Researcher: The target is a penicillin-binding C-terminal domain-containing protein from Verrucomicrobiota, possibly just one domain of it: MDGLRANSPSRSEPHLPPPGSNLKRVEFCSVSGQLPSSFCPHRTESWFIPGISPITTCDVHREVLVDAATGLRVDQDDGTRVLRREVYEFWSSDLLALFDRAGVPRKLPPPFLPAIGNDFLARGGHPPKITLPANEMTLSQTSTNTAGIPLRAQTESGVRKLYWFADKTFLGMCDAHEVLCWKPTPGVYQLTALDDHGRSGSRSVTLR

The starting minibinder is: SSEKEELKKAYKQMKMLLNALIEMKKTGKGDKKEKEELYEIYQEKKKDSKDLEKKYGPYFKKEYEEIEKLEKEVKQ

Computed backbone of the complex, before any changes:
């Protein structure tokens, strides 16, 4: 194990000049110490020292969309709200607890706006976002229709099950990362995906 | 008016949950744990709606009665 940790890659080396010679001065994020992203508000210039200086871009400063009326975060601009783009620090819960105990608490990003007032059980987290089927689809491709059309949604990590509905009709359930197959008749339906945390997302589809 | 729409949506979701449980019972889909989890989601949604029901329940008497019927069917 120590042979693997003898820093084989990083031993390659001090072929670079001493500080104060032809080394390159670069900016670092004043908060994270990493290379700055476009979101970092404050930067400190210092020497870049290969093998010591960070090579990753700051992932602490992230831009969020904030609903101007409520001050709550949204995950995308759907055109229905007045939004502000604001930068917040994202720290792990362990580091936030440490900051609090050290007397230097950090300002947290705002919580998410409760998704689409139809999700009373949302405890923080996004409802499923339906990705299949397409908004309009023709059912006459019968060479694939012995299995039906696919229903799929993007979910939060930690969701295990999805429950599917067309209008008021229960279509079935599946594991969150899997596809449920549905054999509809032509029509216009409101599809709903409900996760096992009680969050739901809906989308209208037209099947011809 | 916003709270009234929230209650309407909550009743829609309660009906969806109960219909799923009825379908699972009819078809044999889902194991006992999955049925219990879904029923718990329904109960939490029902509990979270109590304050809105006090304010706006008279506007949704038909929905409430339908939910009561569906819940009885689930418990059979």
């Amino acid at each position: 194990m120590d042979g693997l940790r003898a820093n084989s890659p990083s031993r390659s080396e001090p072929h670079l000049p001493p500080p104060g010679s032809n080394l390159k001065r670069v900016e670092f994020c004043s908060v994270s110490g990493q290379l700055p992203s476009s979101f970092c508000p404050h930067r400190t210039e210092s020497w870049f020292i290969p093998g010591i200086s960070p090579i990753t871009t700051c992932d602490v400063h992230r831009e969020v969309l904030v609903d101007a009326a409520t001050g709550l975060r949204v995950d995308q601009d759907d055109g229905t709200r007045v939004l502000r783009r604001e930068v917040y620090e994202f720290w792990s819960s362990d580091l936030l607890a440490l900051f609090d105990r050290a007397g230097v608490p950090r300002k947290l990003p705002p919580p998410f706006l409760p998704a689409i007032g139809n999700d009373f059980l949302a405890r923080g987290g996004h409802p499923p976002k339906i990705t299949l089927p397409a908004n309009e689809m023709t059912l006459s491709q019968t060479s694939t229709n012995t299995a039906g059309i696919p229903l799929r949604a993007q979910t939060e990590s930690g969701v295990r099950k999805l429950y599917w509905f067309a209008d008021k009709t229960f279509l079935g359930m599946c594991d969150a990362h899997e596809v449920l197959c549905w054999k509809p008749t032509p029509g216009v339906y409101q599809l709903t995906a409900l996760d096992d945390h009680g969050r739901s997302g809906s989308r209208s589809v037209t099947l011809r | 008016s916003s709270e009234k729409e929230e209650l309407k949506k909550a009743y829609k979701q309660m009906k969806m949950l109960l219909n799923a449980l009825i379908e699972m019972k009819k078809t044999g889909k889902g194991d006992k744990k999955e049925k219990e989890e879904l029923y718990e989601i329904y109960q939490e949604k029902k509990k979270d709606s109590k304050d809105l029901e006090k304010k706006y329940g008279p506007y949704f008497k038909k929905e409430y009665e339908e939910i009561e019927k569906l819940e009885k069917e689930v418990k059979q």

Modeller: All the structures and binding outcomes here are computed predictions, and none comes from an assay.

Researcher: What does M to R at position 16 do, in the binder's first helix?

Modeller: The starting design has no reliable pose, so M16 has no known partners. With arginine it is predicted to bind worse. It still finds no dependable placement, so contacts cannot explain the loss. The start remains our reference.

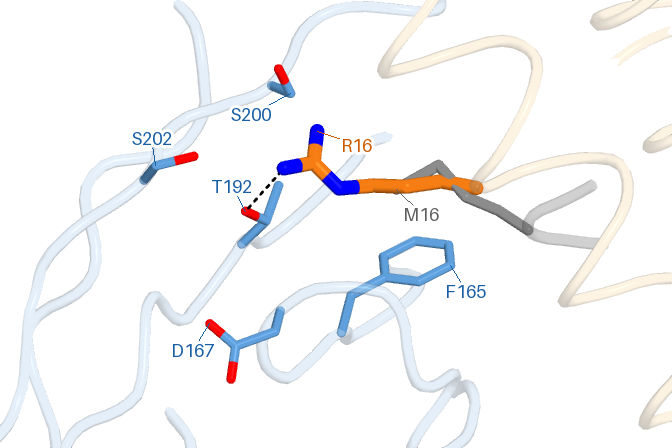
M to R at binder position 16 near target F165, D167 and T192, with the old side chain gray, the new one orange and target residues blue. These views use one predicted model apiece and draw its polar contacts as dashes; a bond that most other predictions lack is treated as absent in the text.

Researcher: And E to N at position 37, in the second helix?

Modeller: E37 likewise has no contacts we can trust. This design is predicted to bind better and becomes the reference. It now has a defined pose, with N37 grazing target Y163 and D196. Removing a negative charge beside D196 may relieve repulsion, while the amide can still form hydrogen bonds.

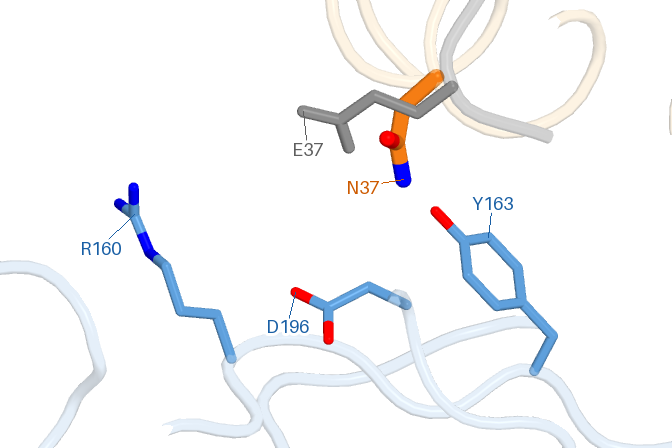
E to N at binder position 37, with target R160, Y163 and D196.

Researcher: In that pose, M16 rests against target F165 and T192. What about M to L at position 16?

Modeller: Predicted binding is about the same, so we keep methionine. Leucine retains F165 and meets target K168 in place of T192. Either hydrophobic side chain seems able to cover the aromatic ring in this arrangement.

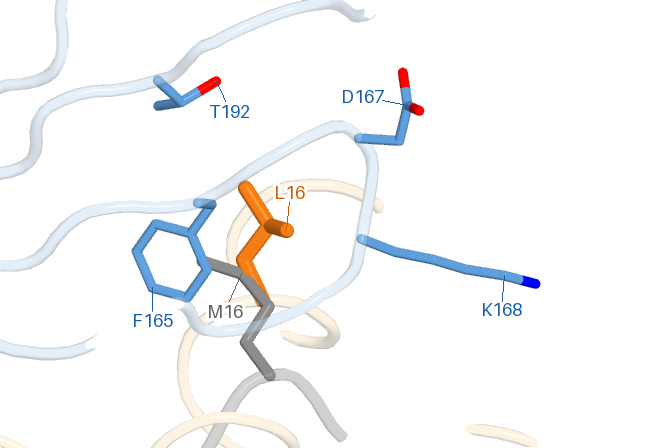
M to L at binder position 16, with target F165, D167, K168 and T192.

Researcher: One turn along, A20 sits against target F165 and F170. How does A to G at position 20 fare?

Modeller: It is predicted to bind worse, and the pose becomes uncertain. Glycine removes the methyl group that meets both rings and also tends to loosen a helix. Either could contribute. Alanine stays.

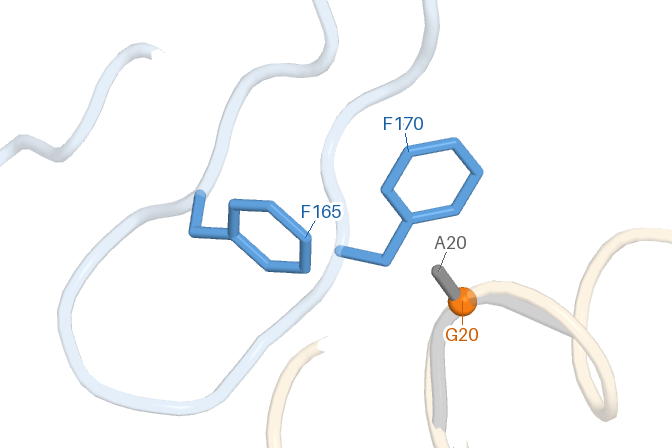
A to G at binder position 20, laid onto the earlier pose, with target F165 and F170.

Researcher: What happens with E to F at position 34, in the second helix?

Modeller: E34 lies against target K161 and M173 and forms a salt bridge with that lysine. The phenylalanine design is predicted to bind far worse, with no reliable pose. A bulky, neutral ring cannot replace the charge pair, which probably helps locate this helix. We keep glutamate.

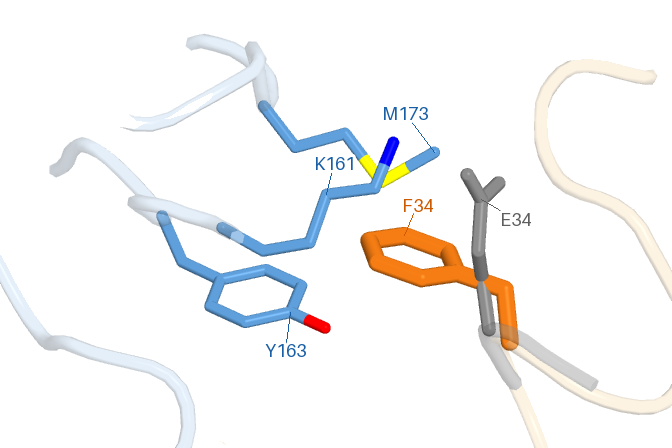
E to F at binder position 34, laid onto the earlier pose, with target K161, Y163 and M173.

Researcher: G30, in the binder's loop between those helices, only brushes target M173. What about G to L at position 30?

Modeller: That design is predicted to bind worse and is set aside. Its placement is no longer clear. Glycine allows backbone angles that leucine finds costly, so the loop may need that freedom, or may lack room for a side chain.

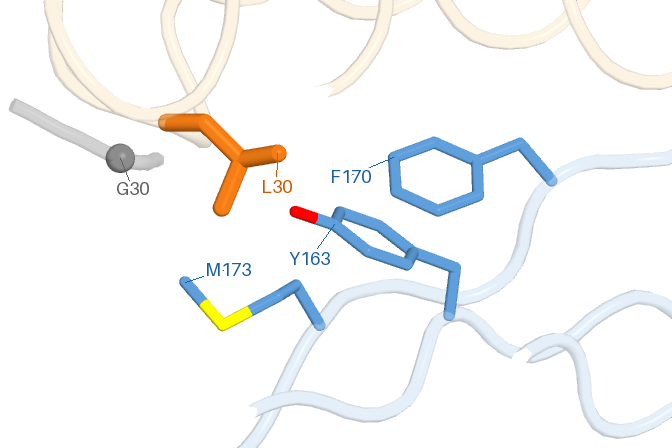
G to L at binder position 30, with target Y163, F170 and M173.

Researcher: How about E to P at position 23, where the first helix leans on target F170?

Modeller: With proline, the binder is predicted to bind much worse and loses its defined pose. Proline cannot donate a helical backbone hydrogen bond, so it probably distorts the segment facing F170. That says little about whether the charge matters, but E23 stays.

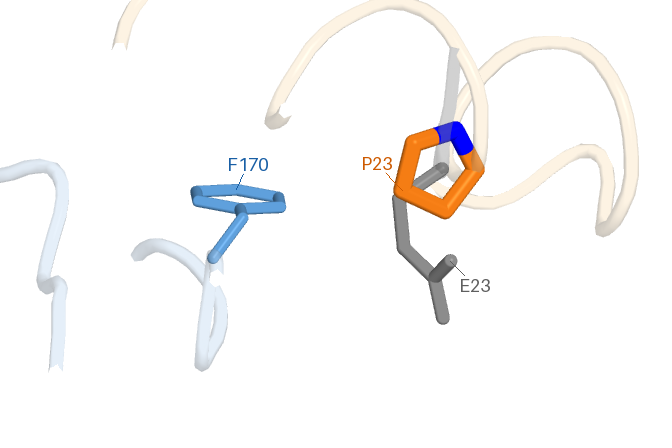
E to P at binder position 23, laid onto the earlier pose, with target F170.

Researcher: S2, at the start of the first helix, has no consistent contact with the target. What does S to R at position 2 do?

Modeller: This design is predicted to bind far better, making it the new reference. R2 itself only grazes target I116, but the pose shifts. Binder K12 gains target K168, and M16 gains F120 and K168. In exchange, K12 gives up a hydrogen bond to target Q190, M16 leaves T192, and binder L17 leaves L194.

Researcher: Can so light a touch explain that?

Modeller: Not by itself. The gain more likely reflects the new seating of the first helix against the target loop carrying F120. The contacts don't show why arginine favors it.

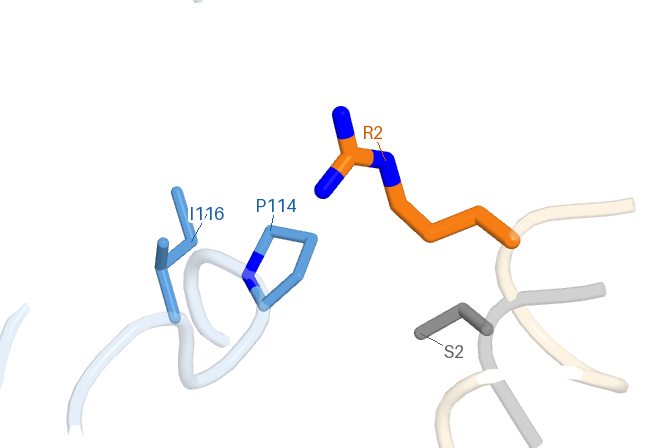
S to R at binder position 2, with target P114 and I116.

Researcher: In the second helix, I41 nestles against target L121, D196 and G198. What about I to L at position 41?

Modeller: Although the two are the same size, the leucine design is predicted to bind far worse. L41 keeps D196 and G198 but trades L121 for target H197. The pose moves too: binder Q13 and M16 leave F120, while M16 and L17 return to T192 and L194. Isoleucine branches closer to the backbone, a shape that may hold L121 better. It stays.

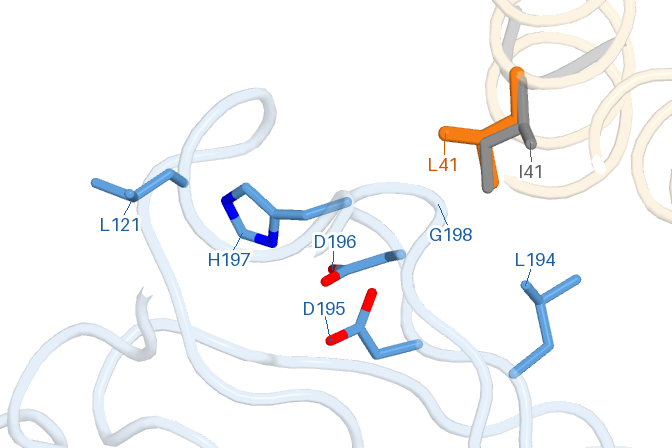
I to L at binder position 41, with target L121, L194, D196, H197 and G198.

Researcher: What about N to R at position 19, a first-helix residue without a steady target partner?

Modeller: It is predicted to bind much worse, so the reference is unchanged. R19 comes up against target K168, placing two positive charges together. Binder K12 loses K168, and Q13 and M16 lose F120 as the pose shifts. Repulsion is a plausible contributor.

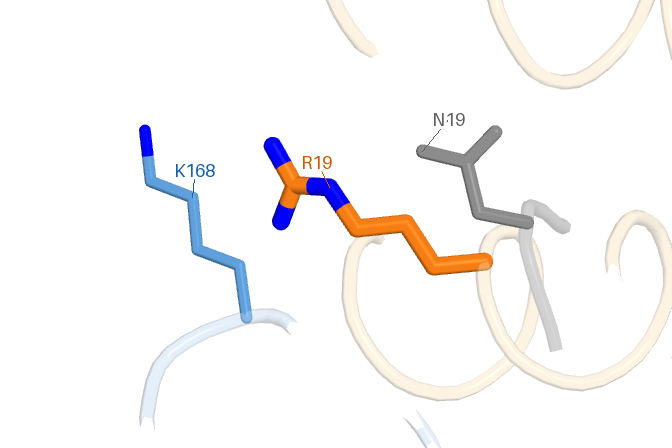
N to R at binder position 19, with target K168.

Researcher: D48, in the second helix, lightly touches target L121 and R123. How does D to E at position 48 compare?

Modeller: The longer acid is predicted to bind far worse, and we keep aspartate. E48 holds no steady contact, and the first helix again slips from F120, with K12 returning to Q190 and M16 to T192. The shorter side chain may fit better, but such faint contacts hardly explain so large a loss.

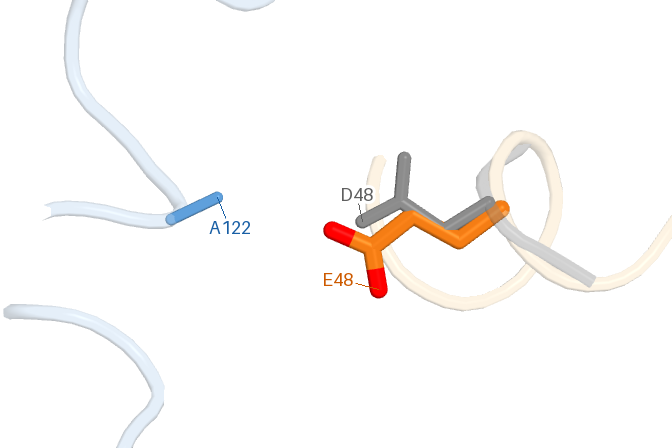
D to E at binder position 48, with the old binder laid onto the new pose and target A122 drawn.

Researcher: M16 now lies against target F120, F165 and K168. What does M to L at position 16 do in this reference?

Modeller: Here it is predicted to bind far worse, so methionine stays. L16 keeps F165 but exchanges F120 and K168 for T192, and binder Q13 and L17 also lose F120. Leucine may suffice for the earlier pose, where this mutation is neutral, yet lack the reach and flexibility this one needs. A mutation's effect can depend on the rest of the sequence.

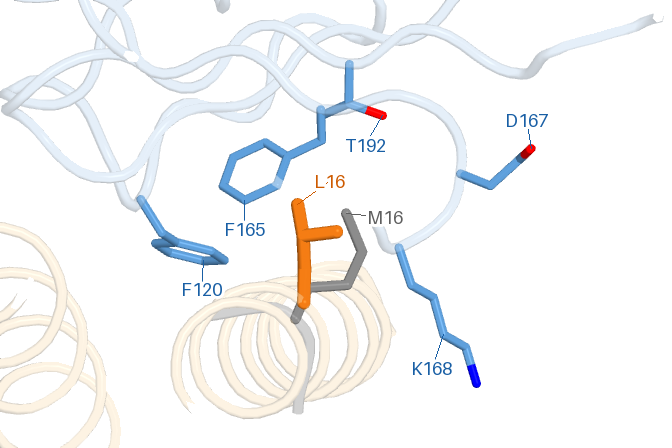
M to L at binder position 16, with target F120, F165, D167, K168 and T192.

Researcher: E6, early in the first helix, makes no lasting target contact. And E to A at position 6?

Modeller: That design is predicted to bind much worse and is not carried forward. A6 makes no lasting contact either, yet the helix slides from F120 toward target T192 and L194. Local contacts offer no explanation.

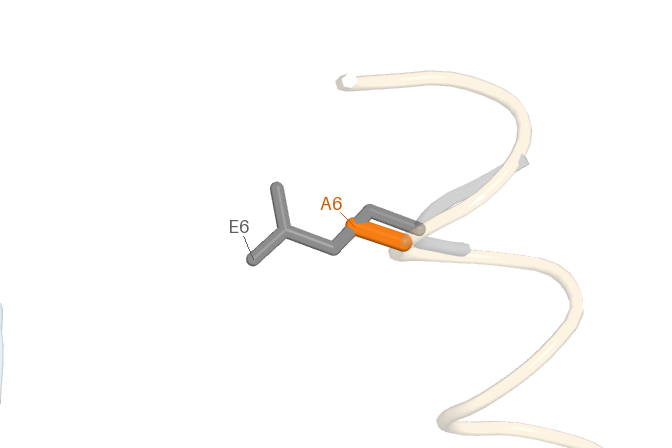
E to A at binder position 6, with the old binder laid onto the new pose and no target residue close enough to draw.

Researcher: K15, also in the first helix, has no regular target partner. What comes of K to D at position 15?

Modeller: The result is a design predicted to bind far worse, so lysine stays. D15 does form a salt bridge with target K168, but binder K12 loses that residue, and Q13 and M16 lose F120. The new charge pair apparently cannot compensate for the changed seating.

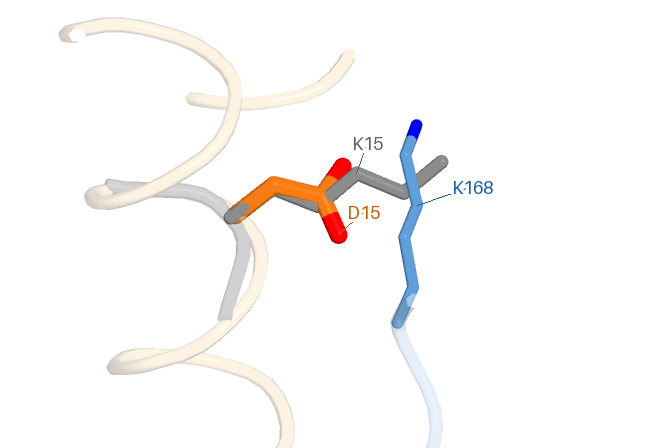
K to D at binder position 15, with the old binder laid onto the new pose and target K168 drawn.

Researcher: What about E to D at position 36, in the second helix, where glutamate has no stable target contact?

Modeller: It too is predicted to bind far worse, and we keep glutamate. D36 gains no partner, and the same F120 and K168 contacts disappear. Aspartate is less favorable in helices, but nothing at the interface explains the size of the drop. Since such different mutations produce similar shifts, the modelled pose may be delicate, and each chemical explanation is tentative.

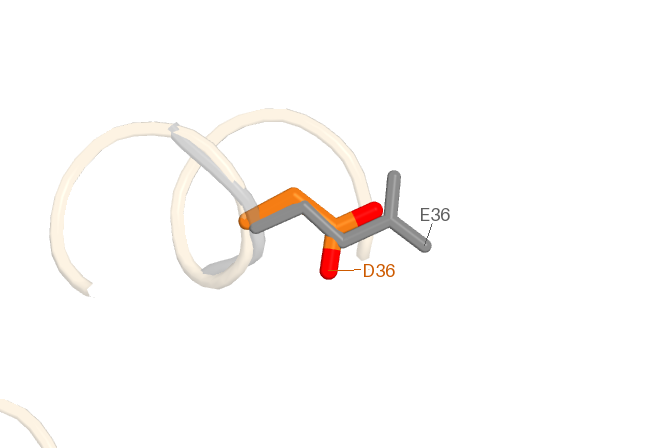
E to D at binder position 36, with the old binder laid onto the new pose and no target residue close enough to draw.

Researcher: Which design is best overall?

Modeller: The one combining E to N at position 37 with S to R at position 2. It has a confidently modelled interface and is predicted to bind far better than the start: SREKEELKKAYKQMKMLLNALIEMKKTGKGDKKEKENLYEIYQEKKKDSKDLEKKYGPYFKKEYEEIEKLEKEVKQ

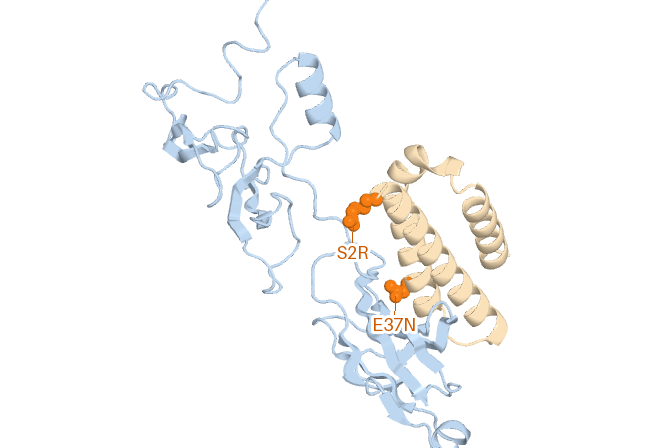
The final complex, with the target pale blue, the binder pale orange and the changed side chains, R2 and N37, as orange spheres.

Researcher: So what does this target want from a binder?

Modeller: The predictions favor a hydrophobic face on the first helix covering target F120, F165 and F170. That means a flexible methionine at binder position 16 and an alanine at 20, flanked by L17 and M24. Binder K9 and Q13 add hydrogen bonds to the target backbone from G117 to D119, and R2 favors this seating.

On the second helix, they favor an acid at 34 for target K161, a neutral amide at 37 that hydrogen-bonds to Y163 and the D196 backbone, and isoleucine at 41 against L121. Binder L38 covers Y163, E44 pairs with R123, and K45 bonds to the F120 backbone, though no mutation probes those three.

They disfavor glycine at binder position 20, proline at 23, bulk at 30, and arginine at 16 or 19. Above all, they favor keeping the first helix on target F120, which even conservative or distant mutations can undo.